# Reading a Helical Target: Substitutions on a Minibinder

Look first at the surface this binder covers. The target is a TrfB-related DNA-binding protein from Aeromonas. One of its helices offers Q55, K58, R59 and A62; another offers E82, V85, T89, L92 and K93; a loop adds L19 and R22. So the surface mixes greasy patches with several positive charges. The binder is a minibinder of 82 residues. Its helix 1 lies along V85 and T89, its strands cross R59, and its final segment reaches L92.

Structures and outcomes here are both computed; nobody has measured binding, so every verdict is a prediction.

Target sequence: MSAAKTMSNEEFEKVTKGLGIRPQSLQMARQVIVLGYSQADVARSHGVSKSAVSQLVKRIYAARAPAGFVMLNLPVPESLAEALVHFSTLALKNPVLMLGEEAEANAKSLLLEVLEGKGEPTEGEAEC
Starting binder sequence: SSELEEEARRIARRYVKAAFGDEVVSVDIDLEYDDFEDMYVLDIKVRLKDGLIARTLLYVRLDEGEISGITIAPPYFFPDDQ

Computed backbone of the complex, before any changes:
Amino acid sequence: MSAAKTMSNEEFEKVTKGLGIRPQSLQMARQVIVLGYSQADVARSHGVSKSAVSQLVKRIYAARAPAGFVMLNLPVPESLAEALVHFSTLALKNPVLMLGEEAEANAKSLLLEVLEGKGEPTEGEAEC
Amino acid sequence: SSELEEEARRIARRYVKAAFGDEVVSVDIDLEYDDFEDMYVLDIKVRLKDGLIARTLLYVRLDEGEISGITIAPPYFFPDDQ
Repeated sequence: MSAAKTMSNEEFEKVTKGLGIRPQSLQMARQVIVLGYSQADVARSHGVSKSAVSQLVKRIYAARAPAGFVMLNLPVPESLAEALVHFSTLALKNPVLMLGEEAEANAKSLLLEVLEGKGEPTEGEAEC
Repeated sequence: SSELEEEARRIARRYVKAAFGDEVVSVDIDLEYDDFEDMYVLDIKVRLKDGLIARTLLYVRLDEGEISGITIAPPYFFPDDQ
């Protein structure tokens, strides 16, 4: 299953949107990942090392959301940031639970456990 | 610089605490500088109490000598190597 498949430009844009990648690097990565050019040719064309291109490609593939997950770039209340990181991490640790007909129920249950695990703010009060 | 590297490591440790809390047995952070992208790349491996290792990449982008952004790849989990 190891074939490093190209992705569509639409998926590439979604994956790279929040990564803070410089424009030249986006161009190189698109040439490899979307257009299918070899990493060596792209590195040579841009005057960079093959390793730089390889690491860039690795970074982009590592940023894809697993099945059942979506990557979002949204403002959230600062007071809930750690809880949301915790929730995301637990969901990623149990990815099978996030698939199938029970996925929504499992995800909601997990989120509630994370929020109630803090103990105090159970009624939308953590601020004001 | 050495000061920025320490800040990047602090950010990684803060992430690990938020993500895993008390489940952490040990943390290994390998920091490298990518001079082409002007960023630190931190390879984070967390050994957990339940016998799994969580691994991810954390990127600390620099802009004009200051931290300008942080990106974390989704962690993945695999059994600890006995």

## Trial 1: Y59F/R61E

Q: Two neighbors on the binder's strand 3 change together. Y59 lies against the target's R59, and R61 rests on G20. What happens when one loses a hydroxyl and the other reverses its charge?

A: Predicted binding is essentially unchanged, and the parent sequence stays as it was. F59 still covers R59, and E61 now forms a salt bridge with that same arginine. Perhaps the new charge pair merely offsets what is lost, including P74's contact with A63.

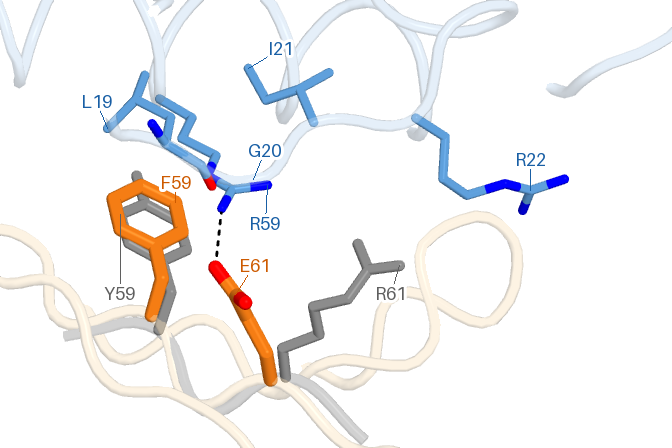
Close-up of Y59F/R61E, with the old side chains gray, the new ones orange and the target's L19, G20, I21, R22 and R59 blue. Dashes in these pictures mark polar contacts in a single prediction; the text follows the consensus of the predictions, so the two can differ.

## Trial 2: A19S

Q: On helix 1, the binder's small A19 sits against the target's T89. Would a hydroxyl here help?

A: The substitution is computed to be unfavorable, so alanine stays. S19 does gain a hydrogen bond to T89 and keeps the old contact. The contacts therefore don't explain the loss; a cost for burying a polar group is one possibility.

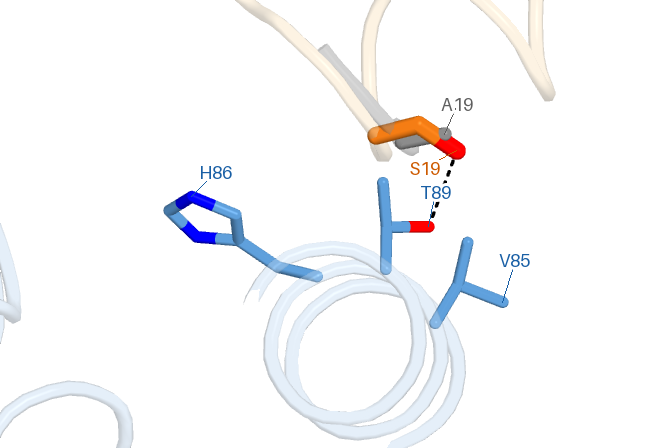
Close-up of A19S beside the target's V85, H86 and T89.

## Trial 3: A73E

Q: The binder's A73, in a loop, touches the target's A62, alanine against alanine. Can a long, charged side chain take its place?

A: This one is predicted to be severely damaging and is not kept. The model settles on no reliable arrangement, so there are no new contacts to interpret. Glutamate's bulk is a likely problem where two small residues meet.

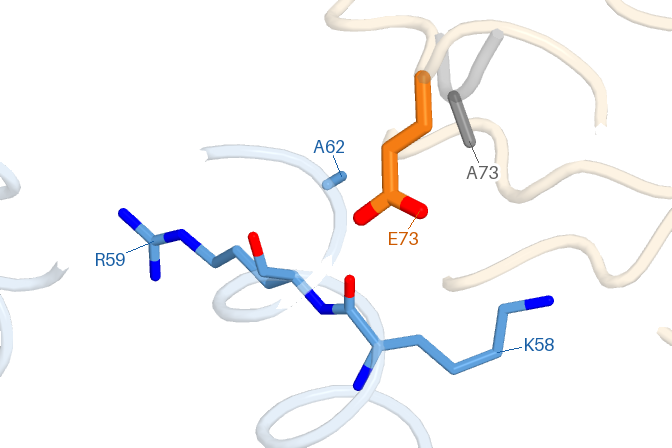
Close-up of A73E near the target's K58, R59 and A62.

## Trial 4: E32K/E37Q

Q: Two glutamates change at once. E32, on strand 1, has no lasting contact with the target. E37, in a loop, hydrogen-bonds to S25 through its side chain and to R22 through its backbone. Does the binder need these negative charges?

A: The pair is predicted to impair binding greatly, and the parent sequence is retained. No trustworthy pose emerges. Removing negative charge, and adding a positive one, may suit a surface rich in lysine and arginine poorly, but this trial can't say which substitution matters more.

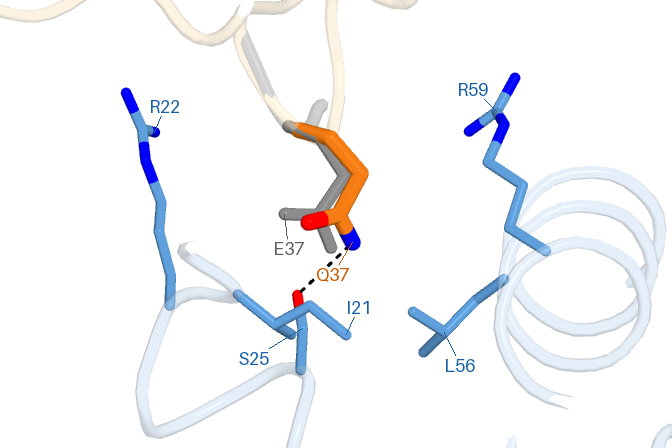
Close-up of E37Q near the target's I21, R22, S25, L56 and R59.

## Trial 5: T71Q

Q: T71, on the binder's strand 4, rests against the target's L19. What might a longer, still uncharged polar side chain do?

A: It is predicted to be advantageous, and Q71 joins the parent sequence. The listed contact is the same as before, with L19, so the contacts alone don't account for the gain. Glutamine's extra length may simply cover more of the surface.

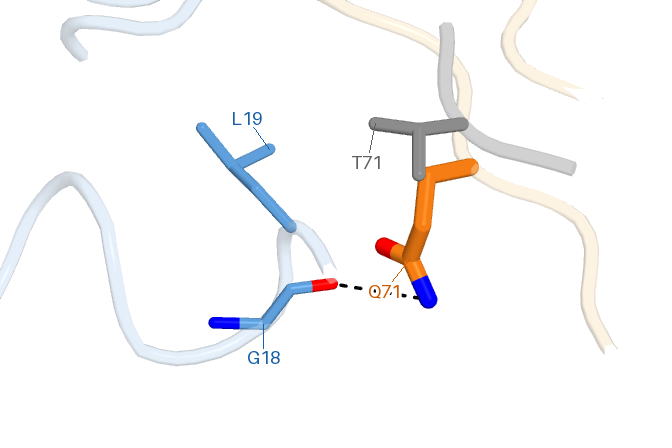
Close-up of T71Q beside the target's G18 and L19.

## Trial 6: A19E/E37D

Q: A19 again faces T89, and E37 again hydrogen-bonds to S25. What if the first becomes large and acidic while the second keeps its charge but loses length?

A: Predicted binding is sharply reduced, and neither substitution is carried forward. The modelled complex is too uncertain to yield contacts. Size could be at fault at both sites, with too much at 19 and too little at 37, but the two effects can't be separated.

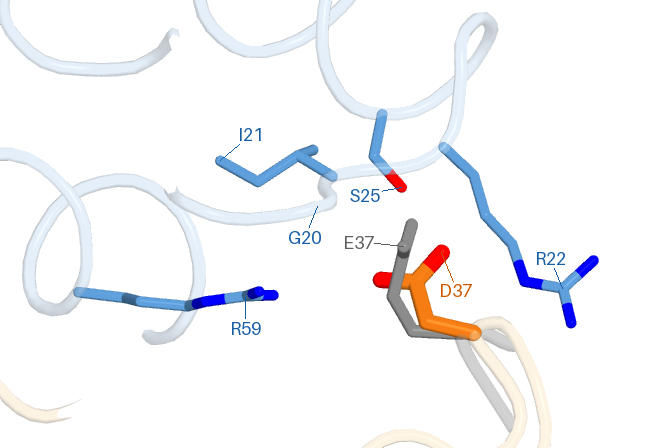
Close-up of E37D, laid onto the earlier design's pose, near the target's G20, I21, R22, S25 and R59.

## Trial 7: Y59F/R61V

Q: Strand 3 returns, with Y59 still on the target's R59 and R61 still on G20. Y59F is familiar, but now position 61 becomes greasy instead of acidic. Does the partner matter?

A: The pair is predicted to boost binding strongly, and both substitutions enter the parent sequence. F59 now reaches K58, R59 and A62, while V61 only grazes R59. A greasier strand may suit this patch better, though the trial doesn't divide the credit between them.

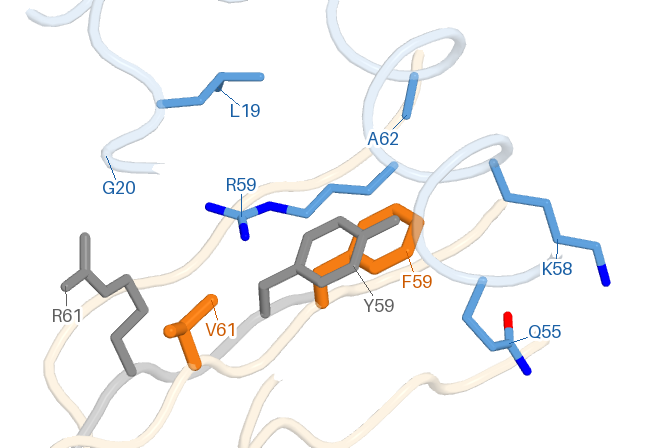
Close-up of Y59F/R61V near the target's L19, G20, Q55, K58, R59 and A62.

## Trial 8: E37R

Q: E37 holds S25 by a hydrogen bond, with the target's R22 close by. What if its charge is reversed?

A: Reversal is computed to be highly unfavorable, and E37 remains. No dependable pose comes out. Placing an arginine near the target's own arginine probably invites repulsion.

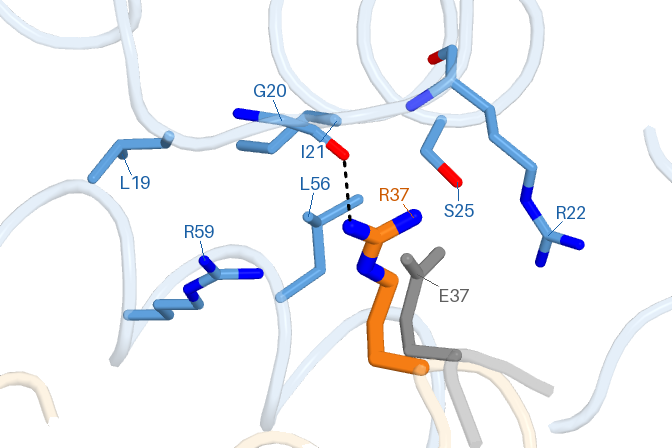
Close-up of E37R near the target's L19, G20, I21, R22, S25, L56 and R59.

## Trial 9: L52E/F59K

Q: Both positions are on strand 3. L52 brushes the target's K93, and F59 covers K58, R59 and A62. Can charged side chains replace these two greasy ones?

A: They are predicted to diminish binding drastically, so the parent sequence is unchanged. The prediction gives no firm contacts. A lysine facing K58 and R59 would put like charges together, although L52E may share the blame.

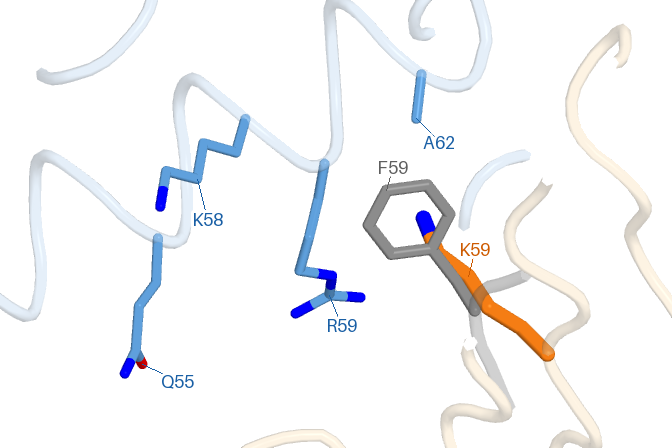
Close-up of F59K near the target's Q55, K58, R59 and A62.

## Trial 10: F59Y

Q: Here is a test of one atom group: the hydroxyl returns to position 59, while V61 stays. F59 touches K58, R59 and A62. Does it matter?

A: Yes: predicted binding is reduced, and phenylalanine stays. Y59 keeps only R59 of the three contacts. The added polarity may disfavor the closer packing, and the result suggests that F59 contributes to the gain seen with R61V.

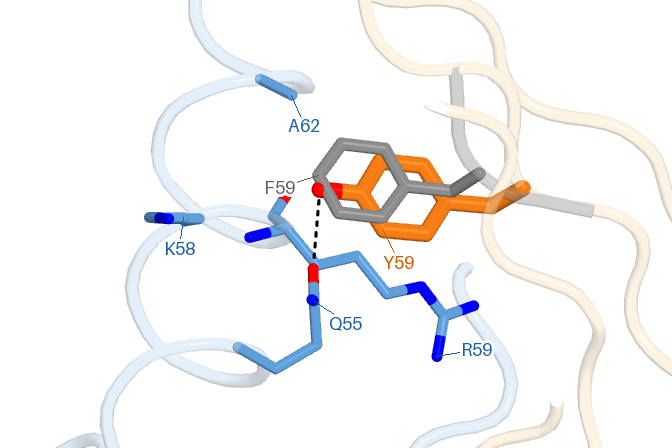
Close-up of F59Y near the target's Q55, K58, R59 and A62.

## Trial 11: D34N

Q: On strand 1, the binder's D34 only skims the target's A52 and Q55. What changes if its acid becomes a neutral amide of nearly the same size?

A: The swap is predicted to improve binding, and N34 enters the parent sequence. Its side chain hydrogen-bonds to Q55 and to the backbone of A52. An uncharged amide likely suits these neutral polar partners. Nearby, F36 gains Q24 and E37 gains L56, while F59 gives up A62.

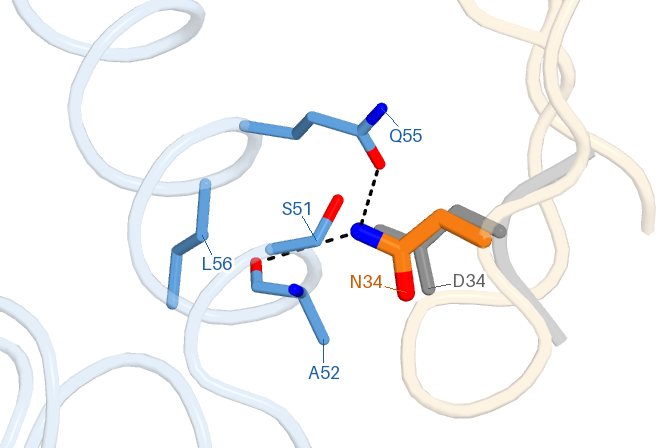
Close-up of D34N near the target's S51, A52, Q55 and L56.

## Trial 12: Y15W/L52Y

Q: Y15, on helix 1, packs against the target's V85; L52, on strand 3, hardly meets K93. Do larger aromatic rings at both sites add anything?

A: The pair is predicted to be tolerated, with no real change, and the parent sequence stands. W15 makes only light contact with V85 and T89, whereas Y52 settles on K93. A looser fit at one site may cancel a closer one at the other.

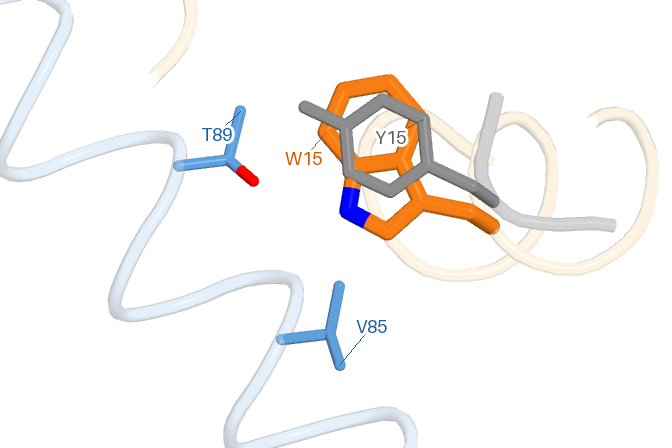
Close-up of Y15W beside the target's V85 and T89.

## Trial 13: E37M/P74M

Q: E37 now bonds to S25 and also touches L56. P74, in a loop, meets P66 and L92. Could two flexible, greasy methionines serve instead?

A: Together they are predicted to be badly damaging, and both original residues stay. M37 touches I21 and L56 but has no bond to S25. M74 keeps both of its partners, yet F77 loses L92. The missing polar contact may matter, but the shares remain unknown.

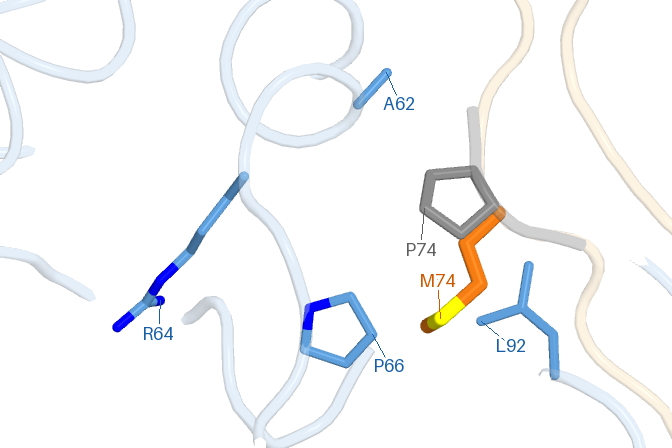
Close-up of P74M near the target's A62, R64, P66 and L92.

## Trial 14: E37Q

Q: Now glutamine is tried at 37 by itself. E37 bonds to S25 and lies on L56. Is the charge needed if the shape is kept?

A: Glutamine is predicted to weaken binding, and glutamate is kept. Q37 still lies on L56 but drops the hydrogen bond to S25, even as F36 moves onto that serine. Loss of negative charge near R22 is a plausible cause.

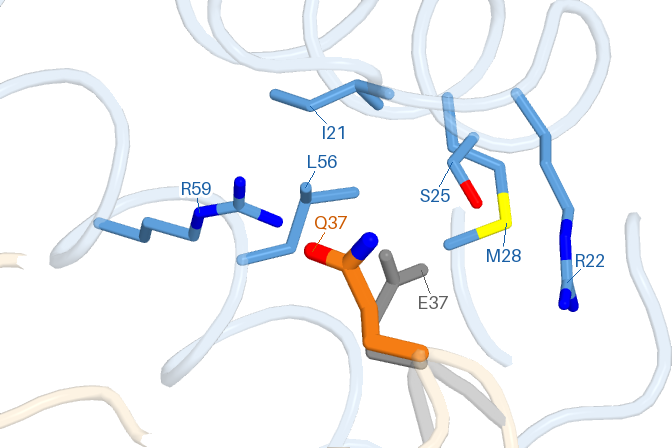
Close-up of E37Q near the target's I21, R22, S25, M28, L56 and R59.

## Trial 15: F59N

Q: F59 lies over K58 and R59. Could a small polar side chain do its job?

A: It is computed to be strongly unfavorable, and F59 stays. N59 hardly reaches R59, and N34 loses its bond to the backbone of A52. Asparagine probably has too little surface to replace the ring.

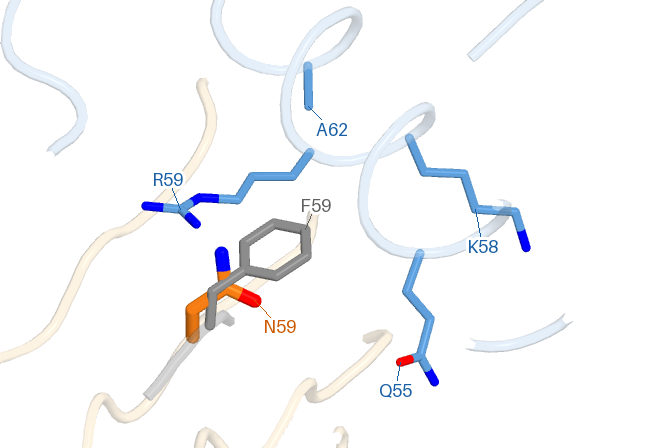
Close-up of F59N near the target's Q55, K58, R59 and A62.

## Trial 16: V41A

Q: V41, on strand 2, packs against the target's Q55. What does trimming it cost?

A: Predicted binding is diminished, so valine remains. A41 still touches Q55, and E32 even gains a bond to S51, but the backbone of A19 lets go of H86. The smaller side chain likely fills less space.

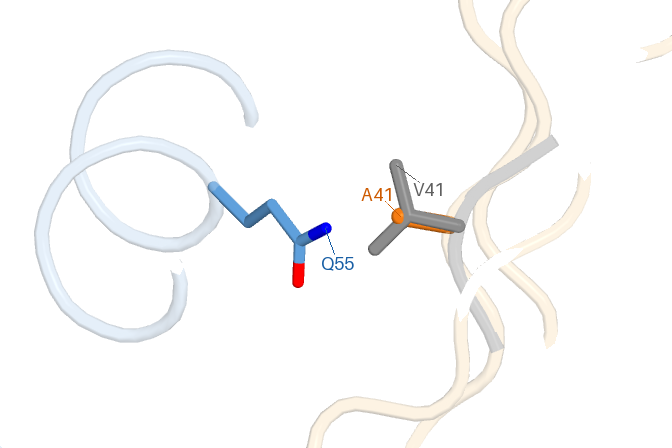
Close-up of V41A beside the target's Q55.

## Trial 17: F77V

Q: F77, on strand 5, covers L92 and K93. Is a smaller greasy residue enough?

A: It is predicted to be very harmful, and the parent sequence keeps F77. V77 has no lasting contact with the target, and the salt bridge between D50 and K93 disappears too. Valine is probably too small to cover this spot.

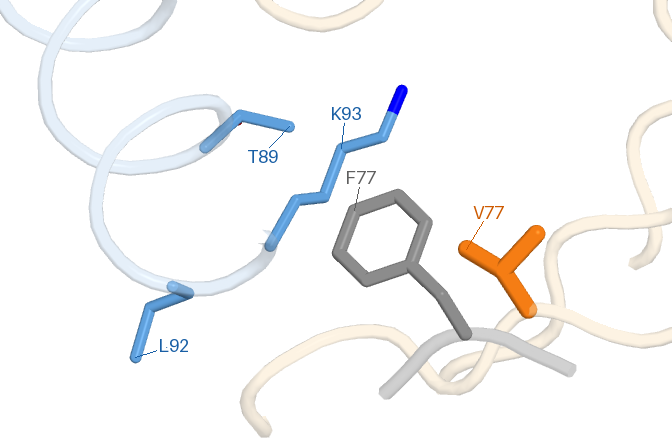
Close-up of F77V near the target's T89, L92 and K93.

## Trial 18: F59W

Q: If an aromatic ring suits position 59, where F59 covers K58 and R59, would a larger one suit it better?

A: No: tryptophan is predicted to impair binding, and F59 is kept. W59 touches K58, R59 and A62, but M39 loses R59 and A73 loses A62. The extra bulk may crowd its neighbors.

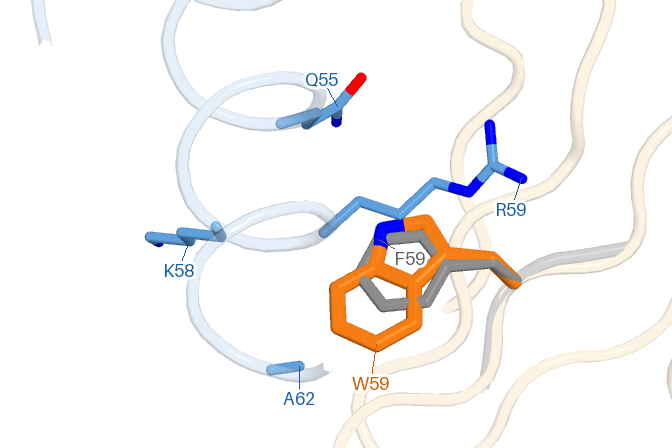
Close-up of F59W near the target's Q55, K58, R59 and A62.

## The Final Design

The overall best carries D34N, Y59F, R61V and T71Q, and is predicted to bind far better than the start. In its modelled complex, Q71 also hydrogen-bonds to R59.

Final binder sequence: SSELEEEARRIARRYVKAAFGDEVVSVDIDLEYNDFEDMYVLDIKVRLKDGLIARTLLFVVLDEGEISGIQIAPPYFFPDDQ

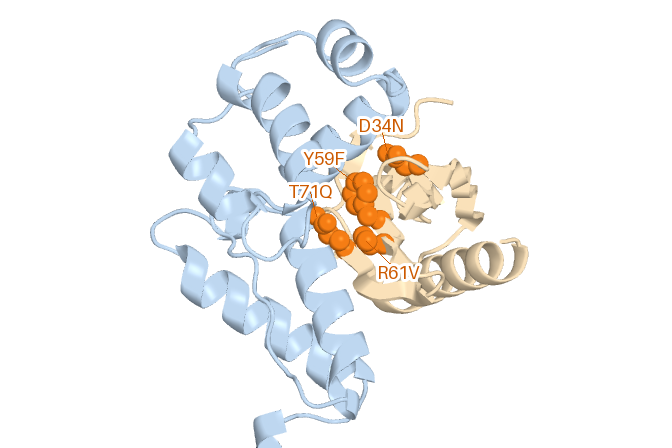
The whole final complex, with the target pale blue, the binder pale orange and the side chains that differ from the start shown as orange spheres.

## What This Target Wants from a Binder

The predictions favor a phenylalanine at 59 over K58 and R59: tyrosine and tryptophan both do worse, and asparagine much worse. They also favor phenylalanine at 77 against L92 and K93, and valine rather than alanine at 41 beside Q55.

Polar positions need a precise match. An amide is favored at 34, near A52 and Q55, and glutamine over threonine at 71. Glutamate is favored at 37, near S25 and R22; glutamine there is worse and arginine far worse, while aspartate and methionine failed only in company.

Small residues are favored at 19 and 73, facing T89 and A62. Valine at 61 did well alongside F59, but was never tested alone. What to avoid, by these predictions, is added positive charge near the target's arginines and lysines, bulk where alanine meets the helices, and shrinking the side chains that cover them.